Scientist: A tryptophan sits among the strands of this site, on a target called Cupin type-2 domain-containing protein. The binder is a nanobody, numbered straight along its chain rather than by an antibody scheme.

The target sequence: MVKNLFSAIPAKLEQEAFNSLLEHNAVKIERIVSEGHTSPESGWYDQDLHEWVLIIQGEGHLEFEDGRIEKMKAGDHLNIPARVKHKVCWTDPNQKTIWLAVFYQD

The starting binder: EVQLVESGGGLVQPGGSLRLSCAASDYIISFYTNGWYRQAPGKGREFVAAIRASGSTDYADSVKGRFTISRDNSKNTVYLQMNSLRAEDTAVYYCAARTFSRGNKEYWGQGTQVTVSS

The predicted pose of the binder on its target:
């Protein structure tokens, strides 16, 4: 059955919405929806899986432990290797930002 | 619904061995960091051992060389082999599955009692 990344998005988001789209032996695909949400001030994401992330619509900024900030808008994508510490430092509060995340292993 | 079920706890003499099992349902254990934590009476929950999605392992200093974490992906089960047990290893042991990623998913079992006593 064909599904659409723009459908079934709650009008109110107290926090980012996460929906699993596919889980398989080597790969996991997830939709993330943000609207002004950011990571908690303390701590970093430090995940075991590599993550390839794409913005379908909107804008979001990723901060890395070395101080690098990657500003991403619709069409932009980035690969975050496993164990590279990062967090979301900004997402556009004036629209829904839709991210597609692909997690994979060696 | 994700479920973690521990088993293998019990009473054992100092110097003895136990093997704990954590059976997982409704998720693929290889996508998570799976770990064991323990809580002794009157103390906070402390880290014991973890096995990452990559297969790499971590141990608390107090258990290095005595405990071994492993997994069997075909059985969707995580194990903790506990050797050379001491009285201070007495605790309720919990298994957990965590992503440590954006959206952080965290699941806990109900715990299994390990008692090391003469």
């Amino acid at each position: 059955m064909v599904k659409n990344l723009f459908s079934a998005i709650p009008a109110k988001l107290e926090q980012e919405a996460f929906n699993s789209l596919l889980e398989h032996n080597a790969v996991k695909i997830e939709r993330i929806v943000s609207e002004g949400h950011t990571s908690p001030e303390s701590g970093w994401y430090d995940q075991d899986l590599h993550e390839w992330v794409l913005i379908i619509q909107g804008e979001g900024h990723l901060e890395f432990e070395d101080g690098r900030i990657e500003k991403m808008k619709a069409g932009d994508h980035l690969n975050i290797p496993a164990r590279v510490k990062h967090k979301v430092c900004w997402t556009d509060p004036n629209q829904k930002t839709i991210w597609l995340a692909v997690f994979y292993q060696d | 619904e994700v479920q973690l079920v521990e088993s293998g706890g019990g009473l054992v003499q100092p110097g003895g061995s136990l093997r704990l099992s954590c059976a997982a349902s409704d998720y693929i254990i290889s996508f998570y960091t799976n770990g064991w934590y323990r809580q002794a009476p009157g103390k906070g929950r402390e880290f014991v051992a973890a096995i990452r999605a990559s297969g790499s392992t971590d141990y608390a200093d107090s258990v290095k060389g005595r405990f071994t974490i492993s997994r069997d992906n075909s059985k969707n089960t995580v194990y903790l082999q506990m050797n050379s047990l001491r009285a201070e290893d007495t605790a309720v042991y919990y298994c957990a599955a965590r992503t440590f990623s954006r959206g952080n998913k965290e699941y806990w079992g109900q715990g299994t009692q390990v008692t090391v006593s003469s």

Colleague: Every structure and outcome here is a computational prediction, and none comes from an assay.

Scientist: In the binder, CDR1's Phe31 rests against target His24, Asn25, Ala26, Val27 and Leu49, while CDR2's Ala53 touches target Asp48 and makes a backbone hydrogen bond to it. Is F31Q+A53I stronger, weaker or unchanged?

Colleague: Weaker, by prediction, with no reliable placement on the target. Polar glutamine may suit that partly nonpolar patch poorly, though isoleucine could share the blame.

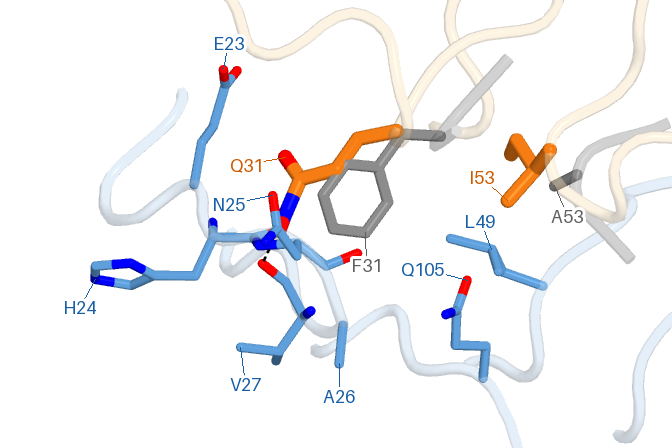
F31Q+A53I near target His24, Val27 and Leu49, with old side chains gray, new ones orange and target residues blue. Throughout, dashed lines are the polar contacts of just the one model drawn; the discussion ignores those that don't recur across predictions.

Scientist: Binder Arg52 forms a salt bridge with target Asp48 but lies near positive Arg83. In CDR3, Arg102 pairs with target Glu16, hydrogen-bonds to Ser34 and lies against Phe18, Ile32, Tyr45, Val88 and Trp99. Does R52K+R102H strengthen binding?

Colleague: No, predicted binding gets far weaker, and no clear pose emerges. Lysine keeps its charge, but histidine is shorter than arginine and mostly neutral, so I suspect it cannot serve both the aromatic pocket and target Glu16.

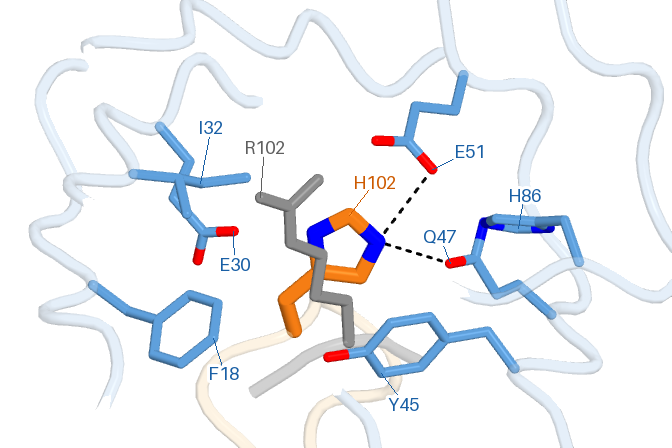
R102H among target Phe18, Ile32 and Tyr45.

Scientist: Binder Thr33 hydrogen-bonds to target Asp48, and binder Gly103 grazes target Phe18. Would T33V+G103P make the binder better?

Colleague: Probably not; it looks far worse in the model, and its position is uncertain. Valine removes the bonding hydroxyl, and proline restricts the backbone beside binder Arg102. Either could hurt.

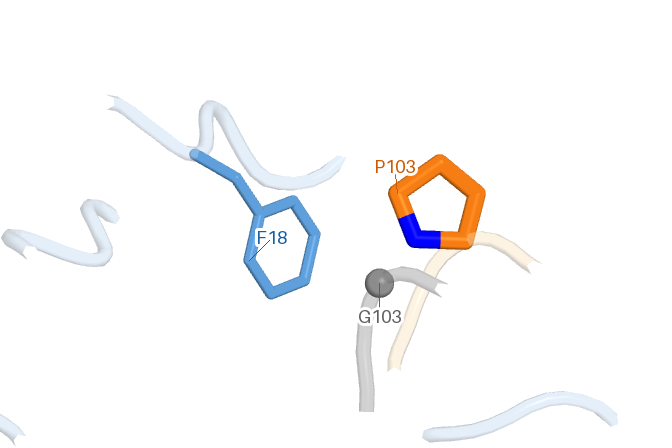
G103P beside target Phe18.

Scientist: Binder Phe100 shares a backbone-to-backbone hydrogen bond with target Asp46. T33N+F100H+R102L changes it, along with the threonine at target Asp48 and the pocket arginine. Would I regret ordering that?

Colleague: Probably; predicted binding gets worse, with no dependable contacts to inspect. Leucine is hydrophobic but cannot pair with target Glu16, which is one possible cause among these edits.

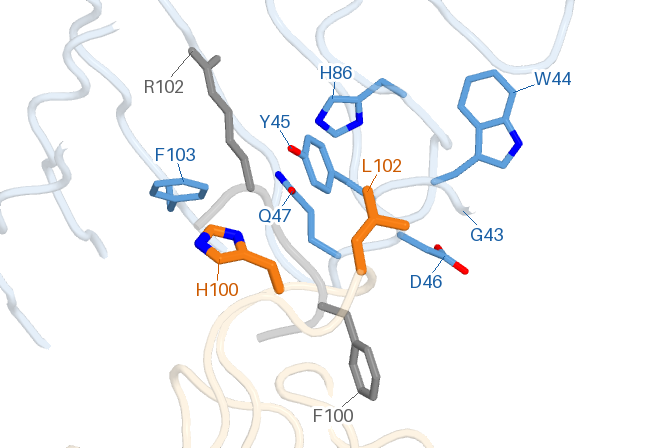
R102L and F100H, overlaid on the earlier design's pose, near target Tyr45, Asp46 and Gln47.

Scientist: Binder Ser101 leans on target Gln47, and binder Phe31 covers the patch around target Val27. Does binding rise after F31H+S101I?

Colleague: No, it is predicted to fall sharply, and the complex is unresolved. Histidine may be too polar for the patch, or branched isoleucine may crowd CDR3.

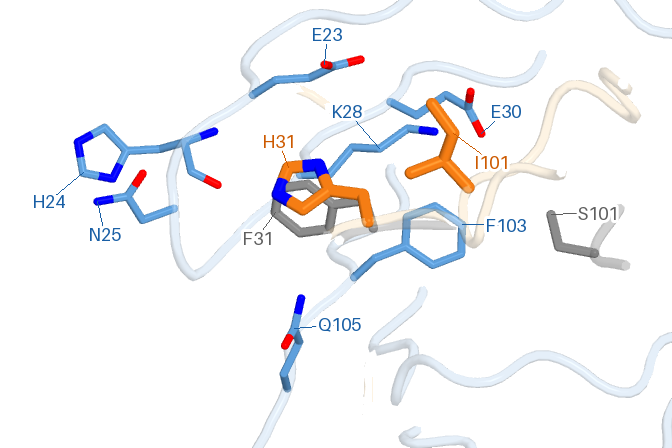
F31H+S101I, overlaid on the earlier design's pose, near target His24, Lys28 and Phe103.

Scientist: Binder Thr99 and Gly103 only brush target Gln47 and Phe18, respectively. Sort T99Y+G103V: stronger, weaker or no change.

Colleague: Much weaker, as computed, with no convincing pose. Such light contacts don't explain the loss; perhaps the loop needs small residues there to hold its shape.

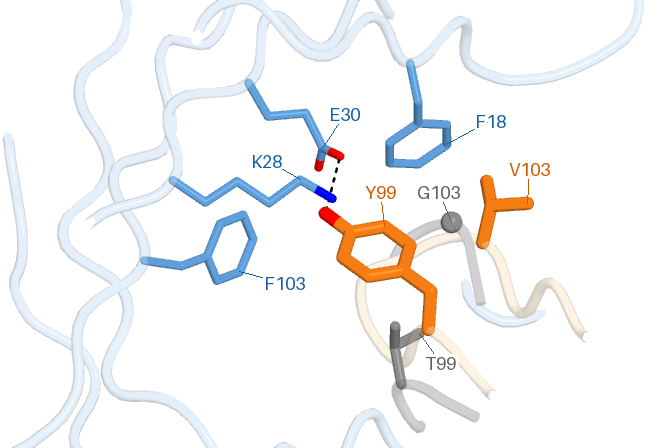
T99Y+G103V near target Phe18, Lys28 and Phe103.

Scientist: Binder Ser30 and Phe100 make backbone hydrogen bonds to target Gln105 and Asp46, and binder Ser101 meets target Gln47. Does S30R+F100Y+S101N strengthen binding?

Colleague: No, modelled binding gets weaker, and the placement is unclear. Backbone bonds can survive a substitution in principle, so the larger side chains may be displacing the loops.

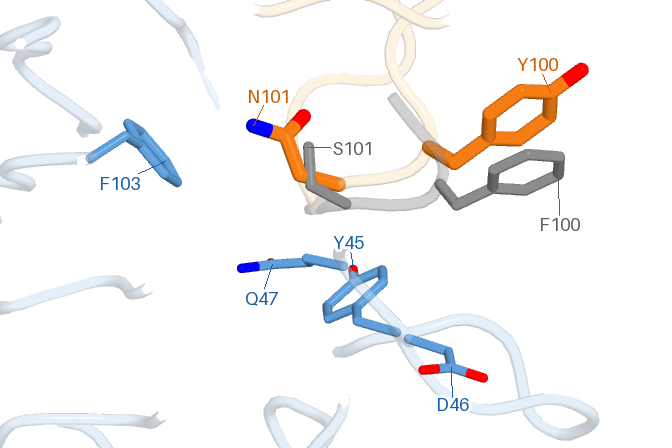
S101N and F100Y near target Tyr45, Asp46 and Gln47.

Scientist: S30I+S101Y replaces those same serines, which face target Gln105 and Gln47. Would it make the binder better?

Colleague: Probably not; the prediction looks worse. Ile30 keeps the backbone bond and touches target Asn25. Tyr101 hydrogen-bonds to target Lys28 and contacts Gln47, Leu49 and Phe103, while binder Ile28 and Tyr32 gain bonds to target Glu23. However, the binder loses Thr33's bond and Ala53's packing at target Asp48, and Phe100's bond to target Asp46. The gains apparently cost too much along that acidic loop.

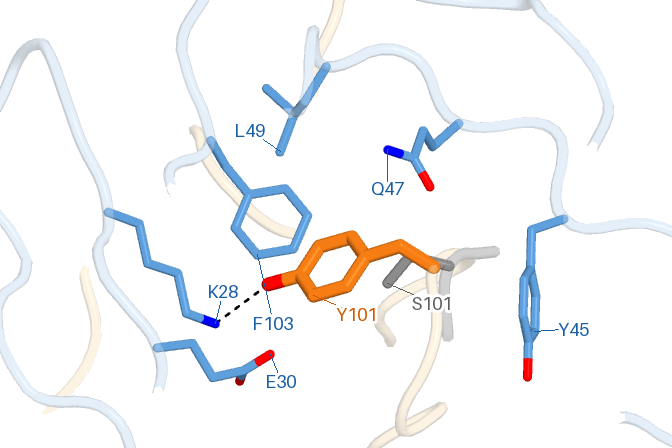
S101Y among target Lys28, Gln47, Leu49 and Phe103.

Scientist: S101F+R102K changes the serine at target Gln47 and the arginine paired with target Glu16. Is that an order I'd regret?

Colleague: Probably; expected binding gets far worse, without a trustworthy pose. Lysine is positive but lacks arginine's flat guanidinium group, which suits aromatic surroundings. That may matter, as may phenylalanine's bulk.

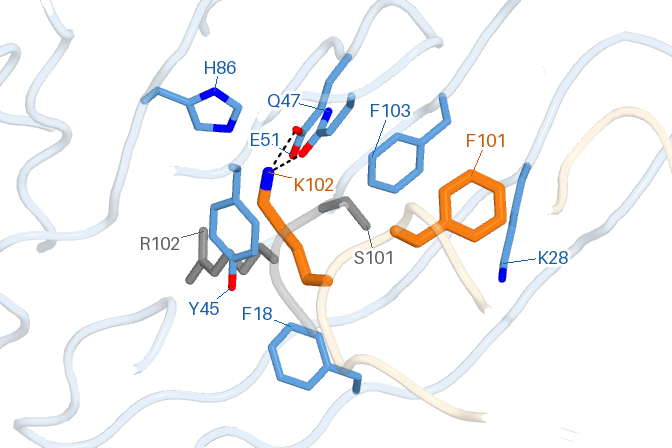
S101F+R102K near target Phe18, Tyr45 and Gln47.

Scientist: Binder Arg52, Ser101 and Arg102 meet target Asp48, Gln47 and the pocket, respectively. Tell me whether binding rises after R52N+S101L+R102Y.

Colleague: No, it falls steeply in the prediction, and the binder finds no settled position. Neither replacement for arginine can form a salt bridge, which plausibly contributes.

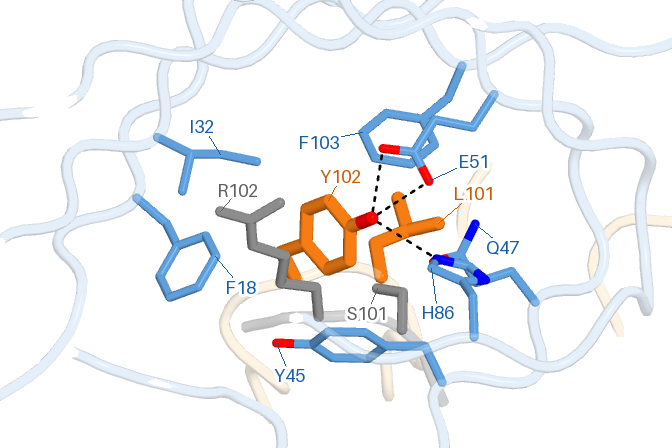
R102Y and S101L near target Phe18, Ile32 and Tyr45.

Scientist: The baseline is still the starting design, with Phe31 against target His24 through Val27, plus Leu49. Where does F31M belong: stronger, weaker or unchanged?

Colleague: Stronger, by prediction, and it becomes the baseline. Met31 contacts target Ala26, Val27, Lys28, Leu49 and Gln105. Binder Ile28 now touches target Glu23, binder Tyr32 hydrogen-bonds to that glutamate, and binder Lys105 is no longer close to the like-charged target Lys28. A flexible, nonpolar chain probably fits this patch better than a rigid ring, letting CDR1 settle.

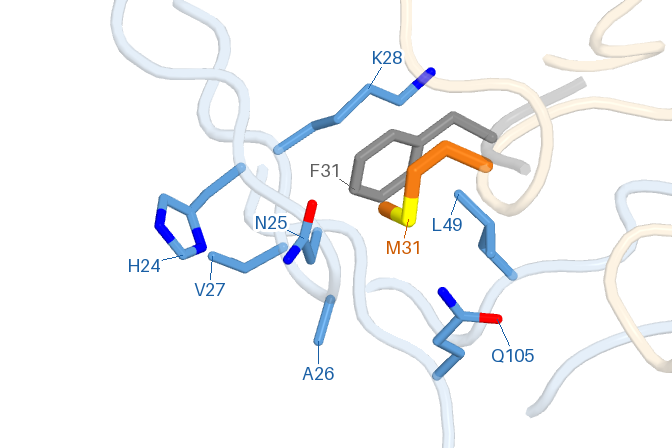
F31M among target Ala26, Val27, Lys28, Leu49 and Gln105.

Scientist: Binder Ile28 lies against target Glu23, His24 and Asn25. Binder Gly103 skims target Phe18, and binder Asn104 has no steady partner. Does I28T+G103S+N104E strengthen binding?

Colleague: Yes, it strengthens predicted binding, and all three edits carry forward. Thr28 makes a backbone hydrogen bond to target Glu23 while still touching His24 and Asn25. Ser103 rests on target Phe18, and Glu104 on target Tyr45. Binder Ala53 gains contact with target Leu49, although binder Arg52 loses its salt bridge. Closer packing around the pocket may help, but no edit can be credited alone.

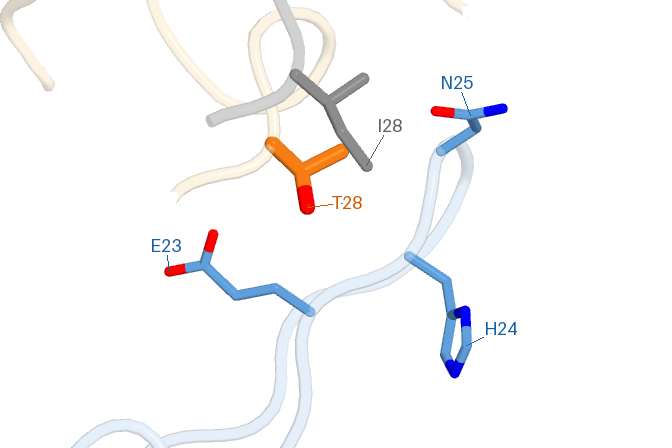
I28T beside target Glu23, His24 and Asn25.

Scientist: Binder Met31 now covers the patch at target Val27, and binder Arg102 still spans the pocket and target Glu16. Would M31Y+R102L be an improvement?

Colleague: Probably not; it is modelled as far worse, with no credible arrangement. It restores a rigid ring to the patch and removes the pocket residue's charge, and either could be costly.

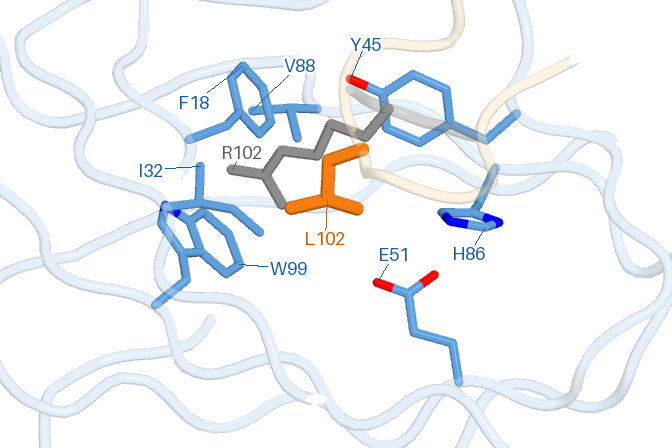
R102L among target Phe18, Ile32, Tyr45, Val88 and Trp99.

Scientist: Binder Tyr32 lies against target Glu23 and hydrogen-bonds to it. Would I regret ordering Y32K?

Colleague: Probably; computed binding gets far worse, and the pose becomes uncertain. Lysine facing glutamate sounds attractive, but this lone edit suggests that opposite charge cannot replace the ring's packing and its well-placed hydroxyl. Repulsion from target Lys28 might also contribute.

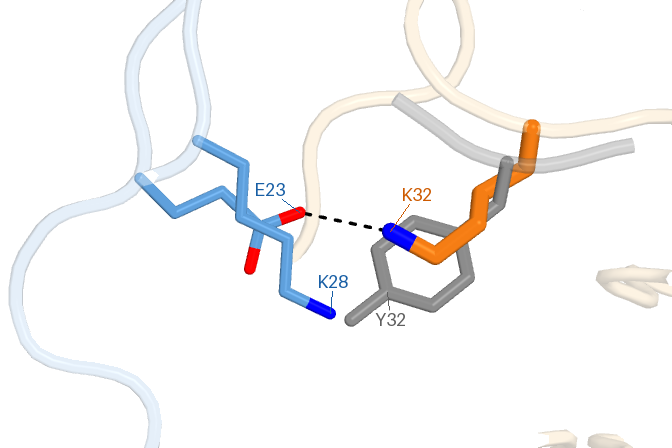
Y32K near target Glu23 and Lys28.

Scientist: Binder Thr28 has its backbone bond to target Glu23 and touches His24 and Asn25, while binder Ala53 touches target Leu49. Does binding rise after T28Q+A53E?

Colleague: Yes, it is predicted to rise, and this becomes the baseline. Gln28 keeps the bond and lies against target Glu23 and His24. Glu53 contacts target Asp48 and Leu49 and makes a backbone hydrogen bond to Gln105. The added contacts seem to outweigh placing a negative charge near target Asp48.

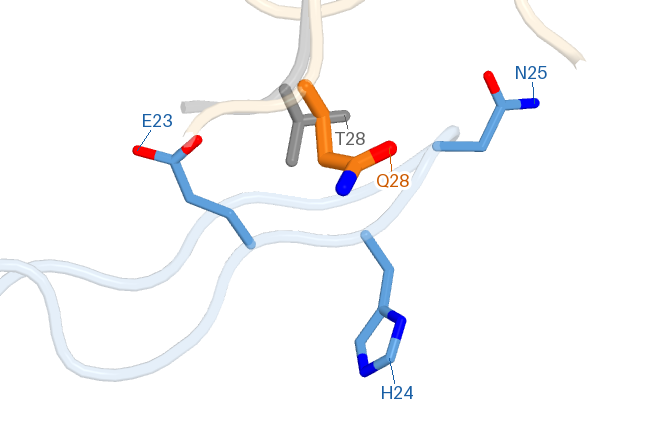
T28Q beside target Glu23, His24 and Asn25.

Scientist: Binder Ser30 now hydrogen-bonds to target Asn25 as well as Gln105. Binder Arg102 fills the pocket, and binder Ser103 touches target Phe18. Sort S30T+R102K+S103Y: stronger, weaker or no change.

Colleague: Far weaker, the model says, with no firm placement. Lysine may again be a poor substitute for arginine, though threonine's methyl or tyrosine's bulk could also disturb the fit.

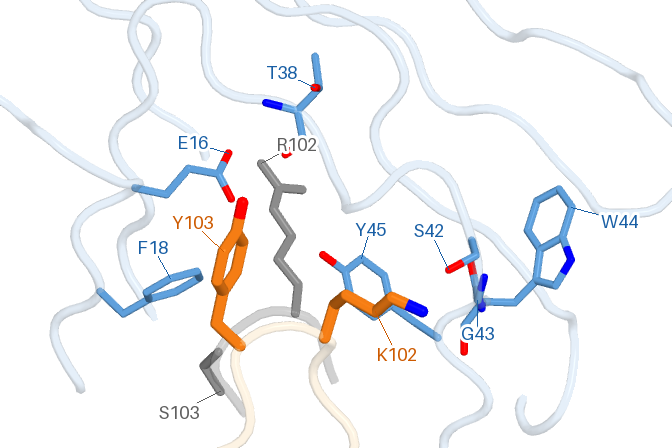
R102K and S103Y, overlaid on the earlier design's pose, near target Glu16, Phe18 and Tyr45.

Scientist: Binder Ser54 hydrogen-bonds to target Asp48 through both backbone and side chain. Binder Phe100 now only grazes target Tyr45, Asp46 and Gln47. Does S54N+F100T strengthen binding?

Colleague: Yes, predicted binding strengthens, and both edits stay. Asn54 has no steady contact, Thr100 just brushes target Tyr45 through Asp48, and binder Glu104 gains a hydrogen bond to target Tyr45. These contacts hardly explain the gain; shedding an underused ring may let CDR3 sit better.

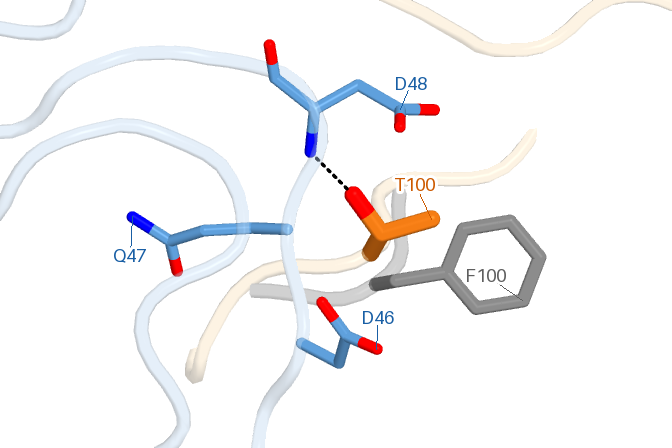
F100T near target Asp46, Gln47 and Asp48.

Scientist: Which design comes out best overall?

Colleague: The one carrying I28Q+F31M+A53E+S54N+F100T+G103S+N104E. It is predicted to bind far better than the start, with a confidently modelled interface.

Its sequence: EVQLVESGGGLVQPGGSLRLSCAASDYQISMYTNGWYRQAPGKGREFVAAIRENGSTDYADSVKGRFTISRDNSKNTVYLQMNSLRAEDTAVYYCAARTTSRSEKEYWGQGTQVTVSS

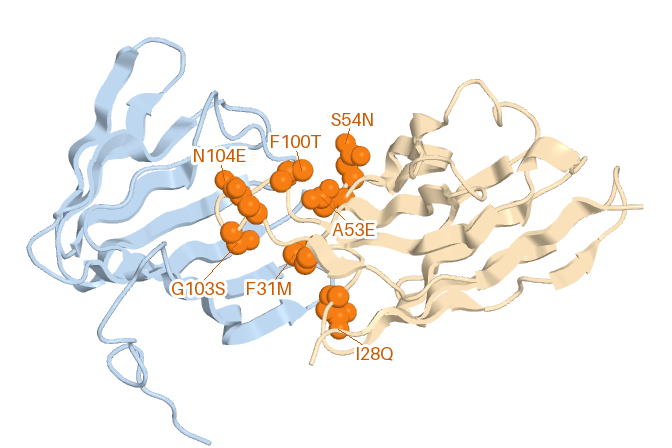
The whole final complex, with the target pale blue, the binder pale orange and side chains that differ from the start as orange spheres.

Scientist: So what does this target want from a binder?

Colleague: The predictions favor arginine at binder position 102, paired with target Glu16 and lying against Phe18, Ile32, Tyr45, Val88 and Trp99. Every trial replacing it fares worse, though none changes it alone. Around it, they favor small serines at 101 and 103, against target Phe103 and Phe18, and a glutamate at 104 bonding to target Tyr45.

In CDR1, they favor flexible, nonpolar Met31 against target Val27 and Leu49, and Tyr32 bonding to target Glu23; single edits support both. Binder Gln28 and Ser30 add hydrogen bonds to target Glu23, Asn25 and Gln105. In CDR2, Arg52 has its salt bridge to target Asp48 again in the final design, while binder Glu53 rests on target Asp48 and Leu49.

They argue against lysine at binder position 32. Less certainly, because those edits come in combinations, they also disfavor rings or polar residues at 31, anything larger than serine at 30, 101 or 103, and replacing Thr33 or Arg102.